# Editing a minibinder against a Dyella carrier domain-containing protein

The target is a carrier domain-containing protein from Dyella.

Target sequence: MTTQGTIAKYWIQILKVDSVEPSDDFISLGGNSLSAVQVANRIADDLGVQLDIGEMFNTLEQVTAYCDQLIRERDAGAVPT

Starting binder sequence: SNLTPEEYEKLKAQYESAYRFIKKLYKKSKEELKNSKDKEVRKEAKKYIKMSEENMKISEEALKELESQ

Here is the predicted structure of the unmutated complex.
């Protein structure tokens, strides 16, 4: 499952919406600071990165790009030197 | 609930970050409403202003609740 698909699943489950498109915005789907913490906790548990929940208040596409950046930075820190 | 000092500081920082980001969205939406004559753009801006105001209150209440522990 892609990063975007994983985050969309969490948004669907936590915000209780039927579906999420890449252009859909967390706040416009009914997201708030409390639900943002819930999503961030799921991402930390499952993907091993800690999102700044302020960045959740973007489109699914933008949040995905941010999450992928955090994963890349974590993985780059494991580079042998 | 019983939060460790580390959990408390992390959660506080998360709510503060959410507040700052939502406030920027609010200001951006207010500027869009001020500058646009397009009826649909203005309607969308008003929607985001309202959502941002509600979310800033939620963040503030969450911080107050956290600090009262």
């Amino acid at each position: 499952m892609t990063t975007q698909g994983t985050i969309a699943k969490y948004w669907i489950q936590i915000l209780k919406v039927d579906s999420v498109e890449p252009s859909d915005d967390f706040i416009s789907l009914g997201g708030n600071s409390l639900s943002a913490v819930q999503v961030a906790n799921r991402i930390a548990d499952d993907l091993g990165v800690q999102l700044d929940i302020g960045e959740m208040f973007n489109t699914l596409e933008q949040v995905t790009a941010y999450c992928d950046q955090l994963i890349r930075e974590r993985d780059a820190g494991a580079v042998p030197t | 609930s019983n939060l460790t000092p580390e959990e408390y500081e992390k959660l506080k920082a998360q709510y503060e970050s959410a507040y700052r980001f939502i406030k920027k969205l609010y200001k951006k939406s207010k500027e869009e409403l001020k500058n646009s004559k397009d009826k649909e753009v203005r309607k969308e801006a008003k929607k985001y202003i309202k959502m941002s105001e509600e979310n800033m209150k939620i963040s503030e209440e969450a911080l107050k609740e956290l600090e009262s522990q």

Every structure and outcome described here is computed, and none comes from a binding experiment.

## The first helix and its neighbors

The first variant makes three edits to the binder's first helix: L11->M, Y15->F and F21->L. L11 rests against target V37, Y15 covers target S33, L34 and V37, and F21 lies across target G54, E55, F57 and N58. The variant ranks far worse and cannot be placed reliably on the target. Each edit keeps a largely hydrophobic side chain, but their combined changes in shape may spoil the fit. The starting design remains the parent sequence, the best so far and the base for further edits.

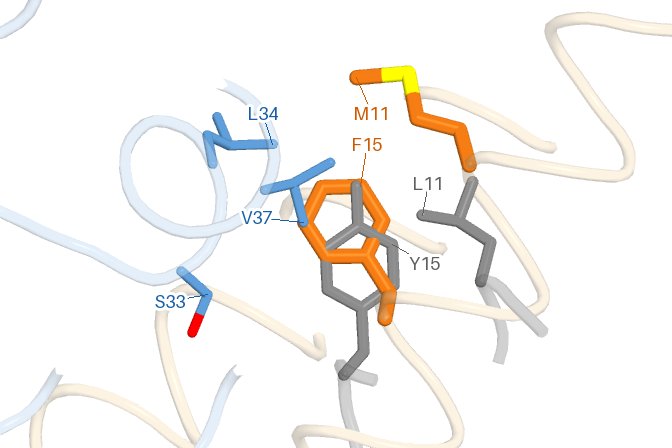
Binder edits Y15->F and L11->M near target S33, L34 and V37, with old side chains gray, new ones orange and target residues blue. In every panel, a dashed line is a polar contact in that particular model; the discussion ignores those that don't recur across predictions.

Next, S17->I joins S52->Y and N55->D on the second helix. Binder S17 hydrogen-bonds to target D52, S52 grazes target I27, and N55 contacts target I27 and N32 while bonding to the G31 backbone. The modelled interface deteriorates. Y52 now leans on target I27 and D55 bonds to target S33, but I17 finds no lasting partner, and binder L11, Q14 and Y15 each lose a contact. The missing bond to target D52 is one plausible cost.

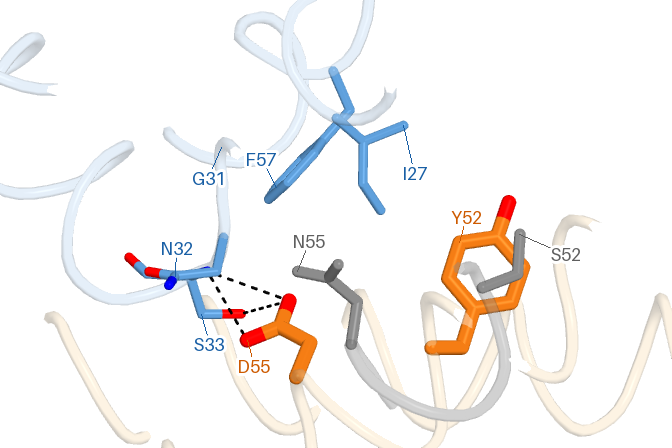
Edits N55->D and S52->Y beside target I27, G31, N32, S33 and F57.

S17->G alone removes the hydroxyl that bonds to target D52. This variant underperforms in silico, and G17 makes no persistent contact. Since both isoleucine and glycine give up the bond, a small hydrogen-bond donor seems to suit this spot beside the target's acidic loop residue.

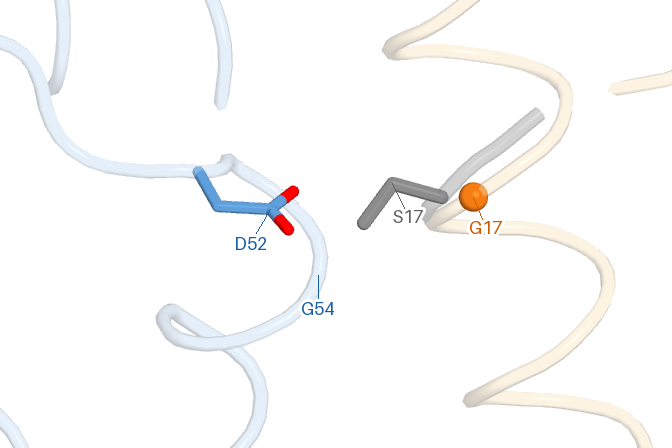
Edit S17->G with target D52 and G54.

F21->G strips away the ring lying over target G54, E55, F57 and N58. The modelled interface improves, and the edit enters the parent sequence. G21 only brushes target G54 and F57, but binder S17 gains a bond to the target's I53 backbone, and Q14 reaches target V37 and N41. Binder L11, Y15 and N55 each give up a contact. The ring may have kept the helix from settling closer, so a residue with many contacts is not necessarily helping.

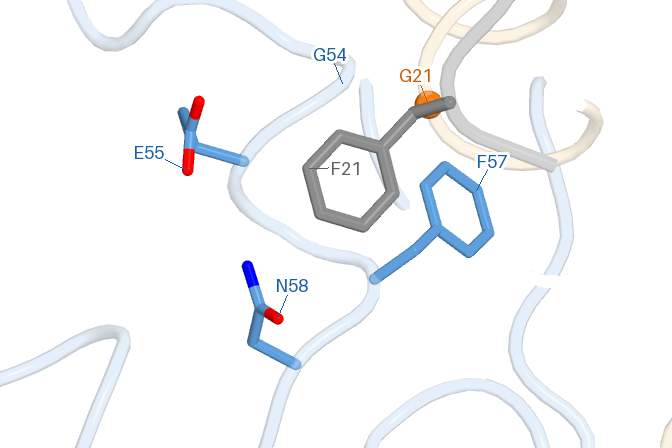
Edit F21->G facing target G54, E55, F57 and N58.

## Around target S33 and the G54 surface

On the second helix, N55->G is paired with S59->T. Binder N55 sits against target I27 and N32, and S59 hydrogen-bonds to target S33. The pair outperforms the parent sequence in silico, and both edits are kept. G55 has no regular partner, while T59 preserves the bond and adds packing against S33, probably through its extra methyl group. Binder L11 and Y15 recover their lost contacts and A18 meets target F57, though Q14 loses its bond to target N41. Either edit, or both, could explain the gain.

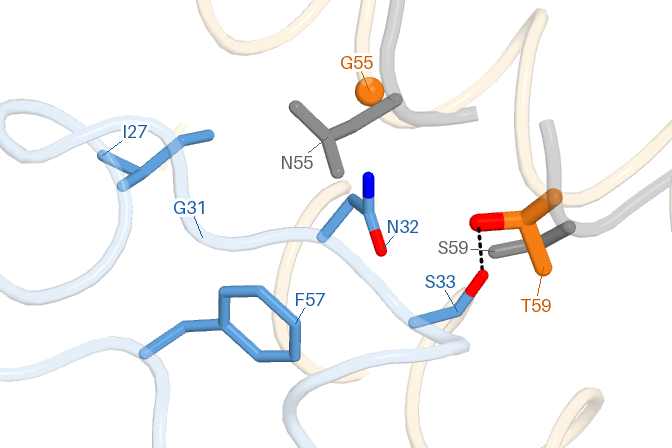
Edits N55->G and S59->T near target I27, G31, N32, S33 and F57.

G21->W puts the largest side chain where glycine just skims target G54 and F57. The result ranks far worse, with no dependable binding mode predicted. Tryptophan probably needs more room than the closely approaching helix leaves, consistent with the earlier gain from removing phenylalanine.

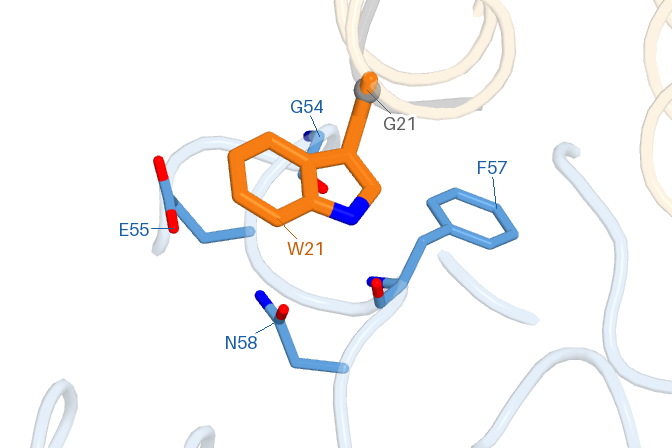
Edit G21->W, overlaid on the parent pose, with target G54, E55, F57 and N58.

A62->G removes a methyl group from the second helix that only lightly touches target L34. The modelled interface deteriorates sharply. G62 has no stable contact, binder L11 loses target V37, and binder I58 loses target N32. The methyl may brace the helices or steady their placement. Although glycine is accepted at positions 21 and 55, its flexibility and lack of a side chain appear costly here.

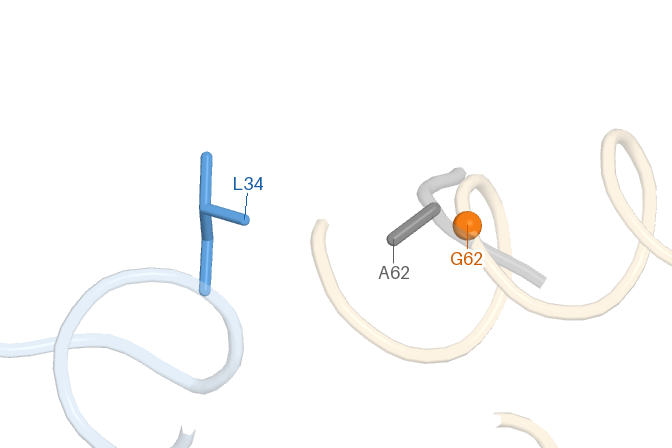
Edit A62->G next to target L34.

## The hydrophobic surface from target I27 to V37

One variant combines Q14->F, I22->Y and Y48->T. Binder Q14 lies against target V37 and I53, I22 against target F57, and Y48 against target D25 and I27. It underperforms badly in silico, and its placement is uncertain. Two new rings may crowd the first helix while threonine leaves a gap on the second, but these effects cannot be separated.

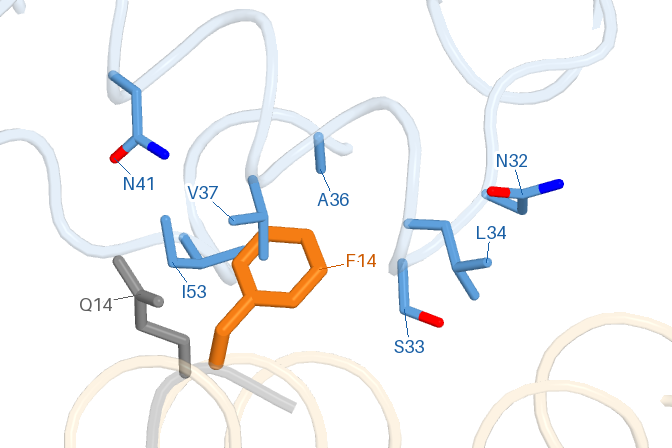
Edit Q14->F, overlaid on the parent pose, with target S33, L34, V37, N41 and I53.

Q14->P comes with L25->V and Y48->H. Binder Q14 contacts target V37 and I53, L25 meets target I27, and Y48 spans target D25 and I27. This combination ranks far worse. P14 and V25 keep only glancing contacts, H48 exchanges its packing for a bond to target S28, and binder L11 loses target V37. One new hydrogen bond apparently cannot offset so much lost packing, and proline may also distort the helix.

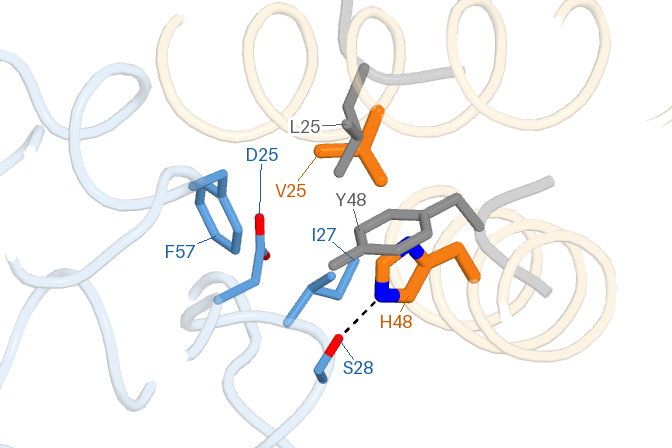
Edits Y48->H and L25->V around target D25, I27, S28 and F57.

Y15->F, A18->P and I22->M all fall along one face of the first helix. Y15 covers target S33, L34 and V37, A18 nestles against target S33 and F57, and I22 also meets F57. The modelled interface deteriorates severely, leaving no trustworthy pose. Proline is a natural suspect because it lacks the backbone NH that a mid-helix residue needs, though the other edits may contribute.

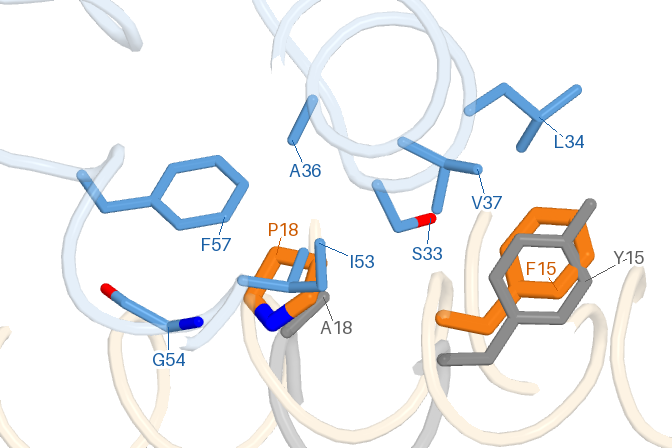
Edits Y15->F and A18->P, overlaid on the parent pose, with target S33, L34, V37, I53 and F57.

The next edits are A18->M, Y48->F and I58->L. Binder A18 touches target S33 and F57, Y48 rests on target D25 and I27, and I58 adjoins target N32. In silico the variant underperforms by a wide margin and finds no convincing placement. Methionine may be too long for alanine's space, but nothing here isolates that edit.

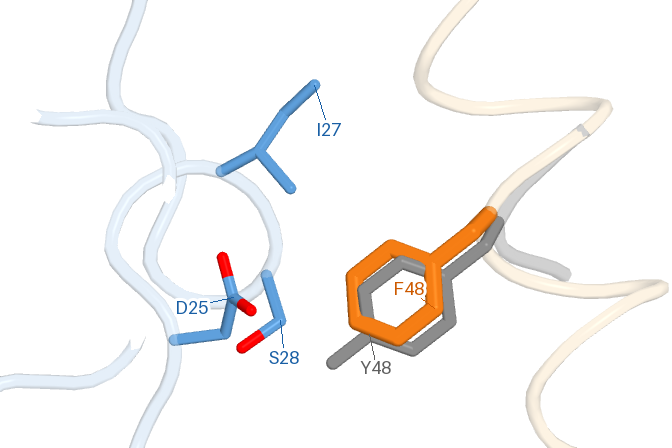
Edit Y48->F, overlaid on the parent pose, with target D25, I27 and S28.

Q14->E and A18->P alter the binder's contacts with target V37 and I53, and with target S33 and F57, respectively. The pair ranks far worse, without a reliable predicted complex. Proline could again disturb the helix, while glutamate brings a charge close to hydrophobic side chains.

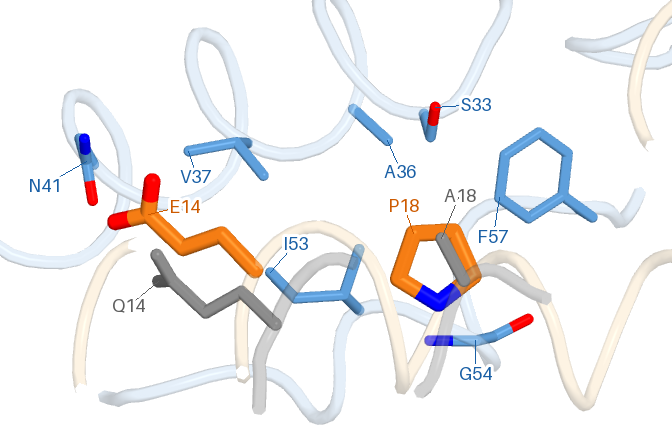
Edits A18->P and Q14->E, overlaid on the parent pose, with target S33, V37, N41, I53 and F57.

G21->I and T59->V affect opposite helices. Binder G21 scarcely reaches target G54 and F57, while T59 both bonds to and rests against target S33. The modelled interface deteriorates. The binder adopts a different pose, with I21 against target V37 and I53, and V59 against target L34. Added bulk at position 21 and the loss of the hydroxyl at 59 could each unsettle the earlier arrangement.

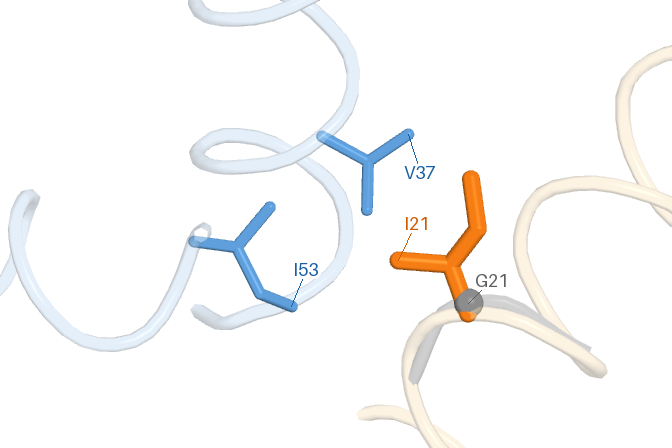
Edit G21->I with target V37 and I53, the parent binder overlaid on the variant's pose.

Another variant carries Q14->D, A18->L and M51->D. Binder Q14 meets target V37 and I53, A18 meets target S33 and F57, and M51 lies over target I27 and S28. It ranks far worse, and the prediction settles on no credible pose. Both aspartates put charge beside hydrophobic target residues, where shedding water is likely costly, and leucine may overfill position 18.

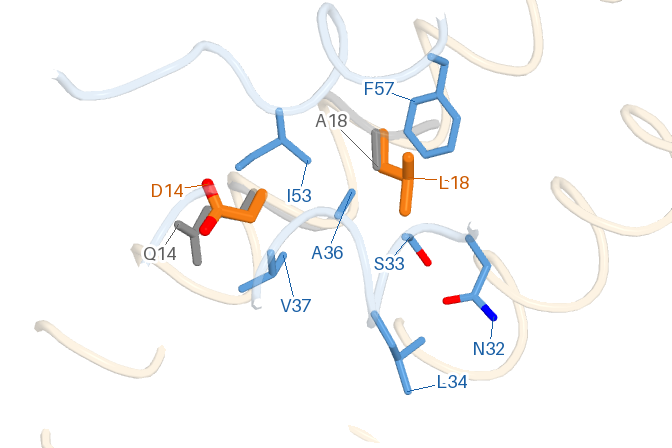
Edits A18->L and Q14->D, overlaid on the parent pose, with target S33, L34, V37, I53 and F57.

## The interface edges at target I27 and Q50

S29->N, Y48->F and M51->L are made together. Binder S29 has no consistent target contact, Y48 lies against target D25 and I27, and M51 against target I27 and S28. The modelled interface improves, and all three edits pass into the parent sequence. N29 stays clear of the target, L51 keeps methionine's partners, and F48 adds target S28 to its own. A snugger hydrophobic cover over I27 and S28 is a plausible reason, though no single edit can claim the gain. Y48->F also appeared in a much poorer variant, which shows how strongly accompanying edits matter.

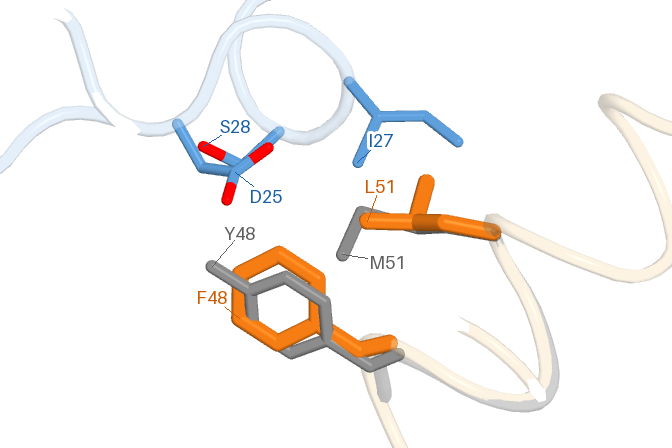
Edits Y48->F and M51->L over target D25, I27 and S28.

At the other edge, K10->Y replaces a binder lysine that now makes only slight contact with target Q50. The variant underperforms in silico. Y10 rests against Q50 and bonds to both it and target N41, and binder Q14 gains a bond to the target's L51 backbone. However, Q14 loses target V37, and binder S17 loses its bond to the target's I53 backbone. The new edge contacts may draw the helix away from more useful central ones.

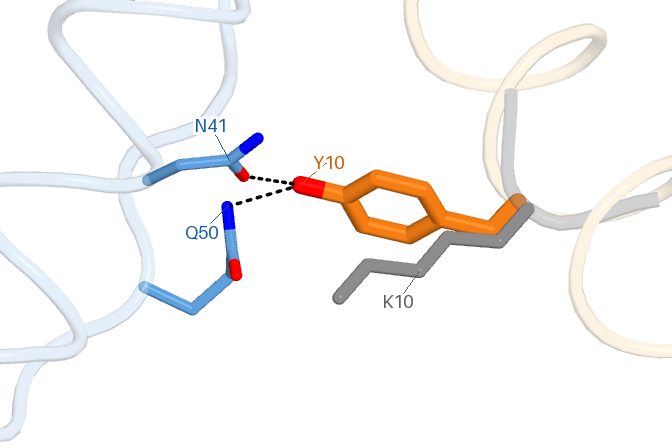
Edit K10->Y with target N41 and Q50.

Q14->I is coupled with G21->A. Binder Q14 lies along target V37 and I53, and G21 passes lightly by target G54 and F57. The variant ranks far worse, with no secure placement. Branched isoleucine may fit poorly where flexible glutamine lay, or even a methyl at position 21 may hinder close approach. The pair cannot distinguish these possibilities.

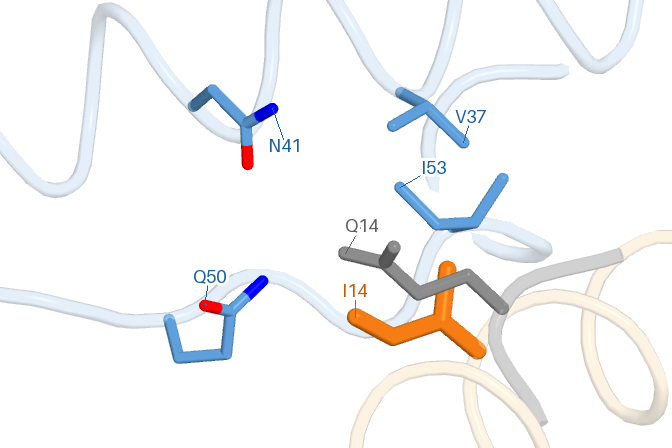
Edit Q14->I near target V37, N41, Q50 and I53.

K10->A and L25->E change the binder's faint contact with target Q50 and its hydrophobic contact with target I27. The modelled interface deteriorates greatly, and no pose can be trusted. Glutamate seems the likelier cause, since it brings a negative charge beside target I27 and near acidic target D25, but the lysine's removal is not tested alone.

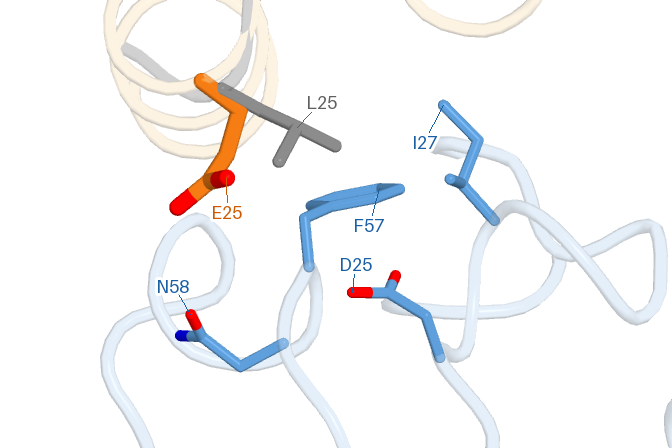
Edit L25->E, overlaid on the parent pose, with target D25, I27, F57 and N58.

F48->M replaces the binder ring that spans target D25, I27 and S28. The variant ranks about the same, and the parent sequence keeps F48. M48 retains target D25 and I27 but not S28, suggesting that sizable hydrophobic cover matters more here than an aromatic ring or the S28 contact.

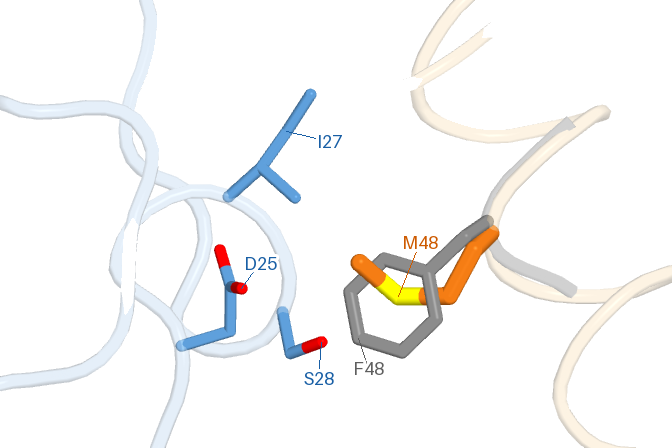
Edit F48->M beside target D25, I27 and S28.

## The whole interface

The best design carries F21->G, S29->N, Y48->F, M51->L, N55->G and S59->T. It ranks far better than the starting design, and its interface is predicted with confidence.

Final binder sequence: SNLTPEEYEKLKAQYESAYRGIKKLYKKNKEELKNSKDKEVRKEAKKFIKLSEEGMKITEEALKELESQ

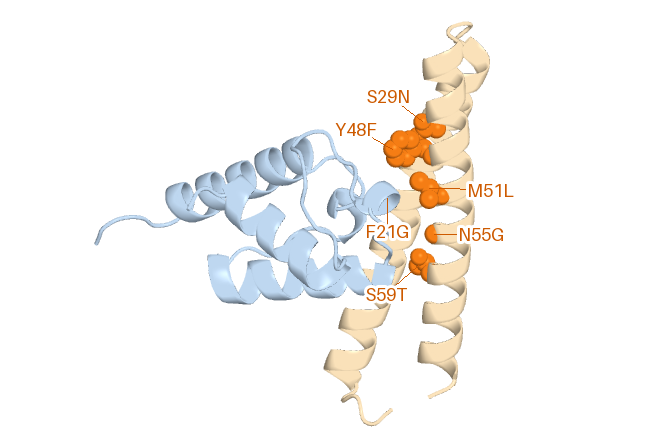
The whole final complex, with the target pale blue, the binder pale orange and side chains that differ from the start as orange spheres.

The predictions favor a binder that covers the target's exposed hydrophobic residues with well-fitted side chains. On the first helix, L11, Q14 and Y15 gather around target V37, with Q14 also reaching I53 and Y15 reaching S33 and L34. Small A18 and hydrophobic I22 meet target F57. Binder L25, F48 and L51 cover target I27, and methionine serves about as well at position 48. Binder I58 adjoins target N32. Most of these positions were edited only in combination, so their individual preferences remain tentative.

The favored polar contacts come from small hydroxyl-bearing residues. Binder S17 bonds to target D52 and to the backbone of I53 and G54, while binder T59 bonds to and packs against target S33. The predictions also favor glycine at binder position 21, opposite target G54 and F57, and keeping alanine at position 62. Glycine at 55 is supported only together with T59.

The predictions argue against bulk at binder position 21 and, less directly, at 18. They also discourage proline within the first helix, acidic side chains facing target I27, V37 or I53, and extra edge contacts that cost central packing and hydrogen bonds.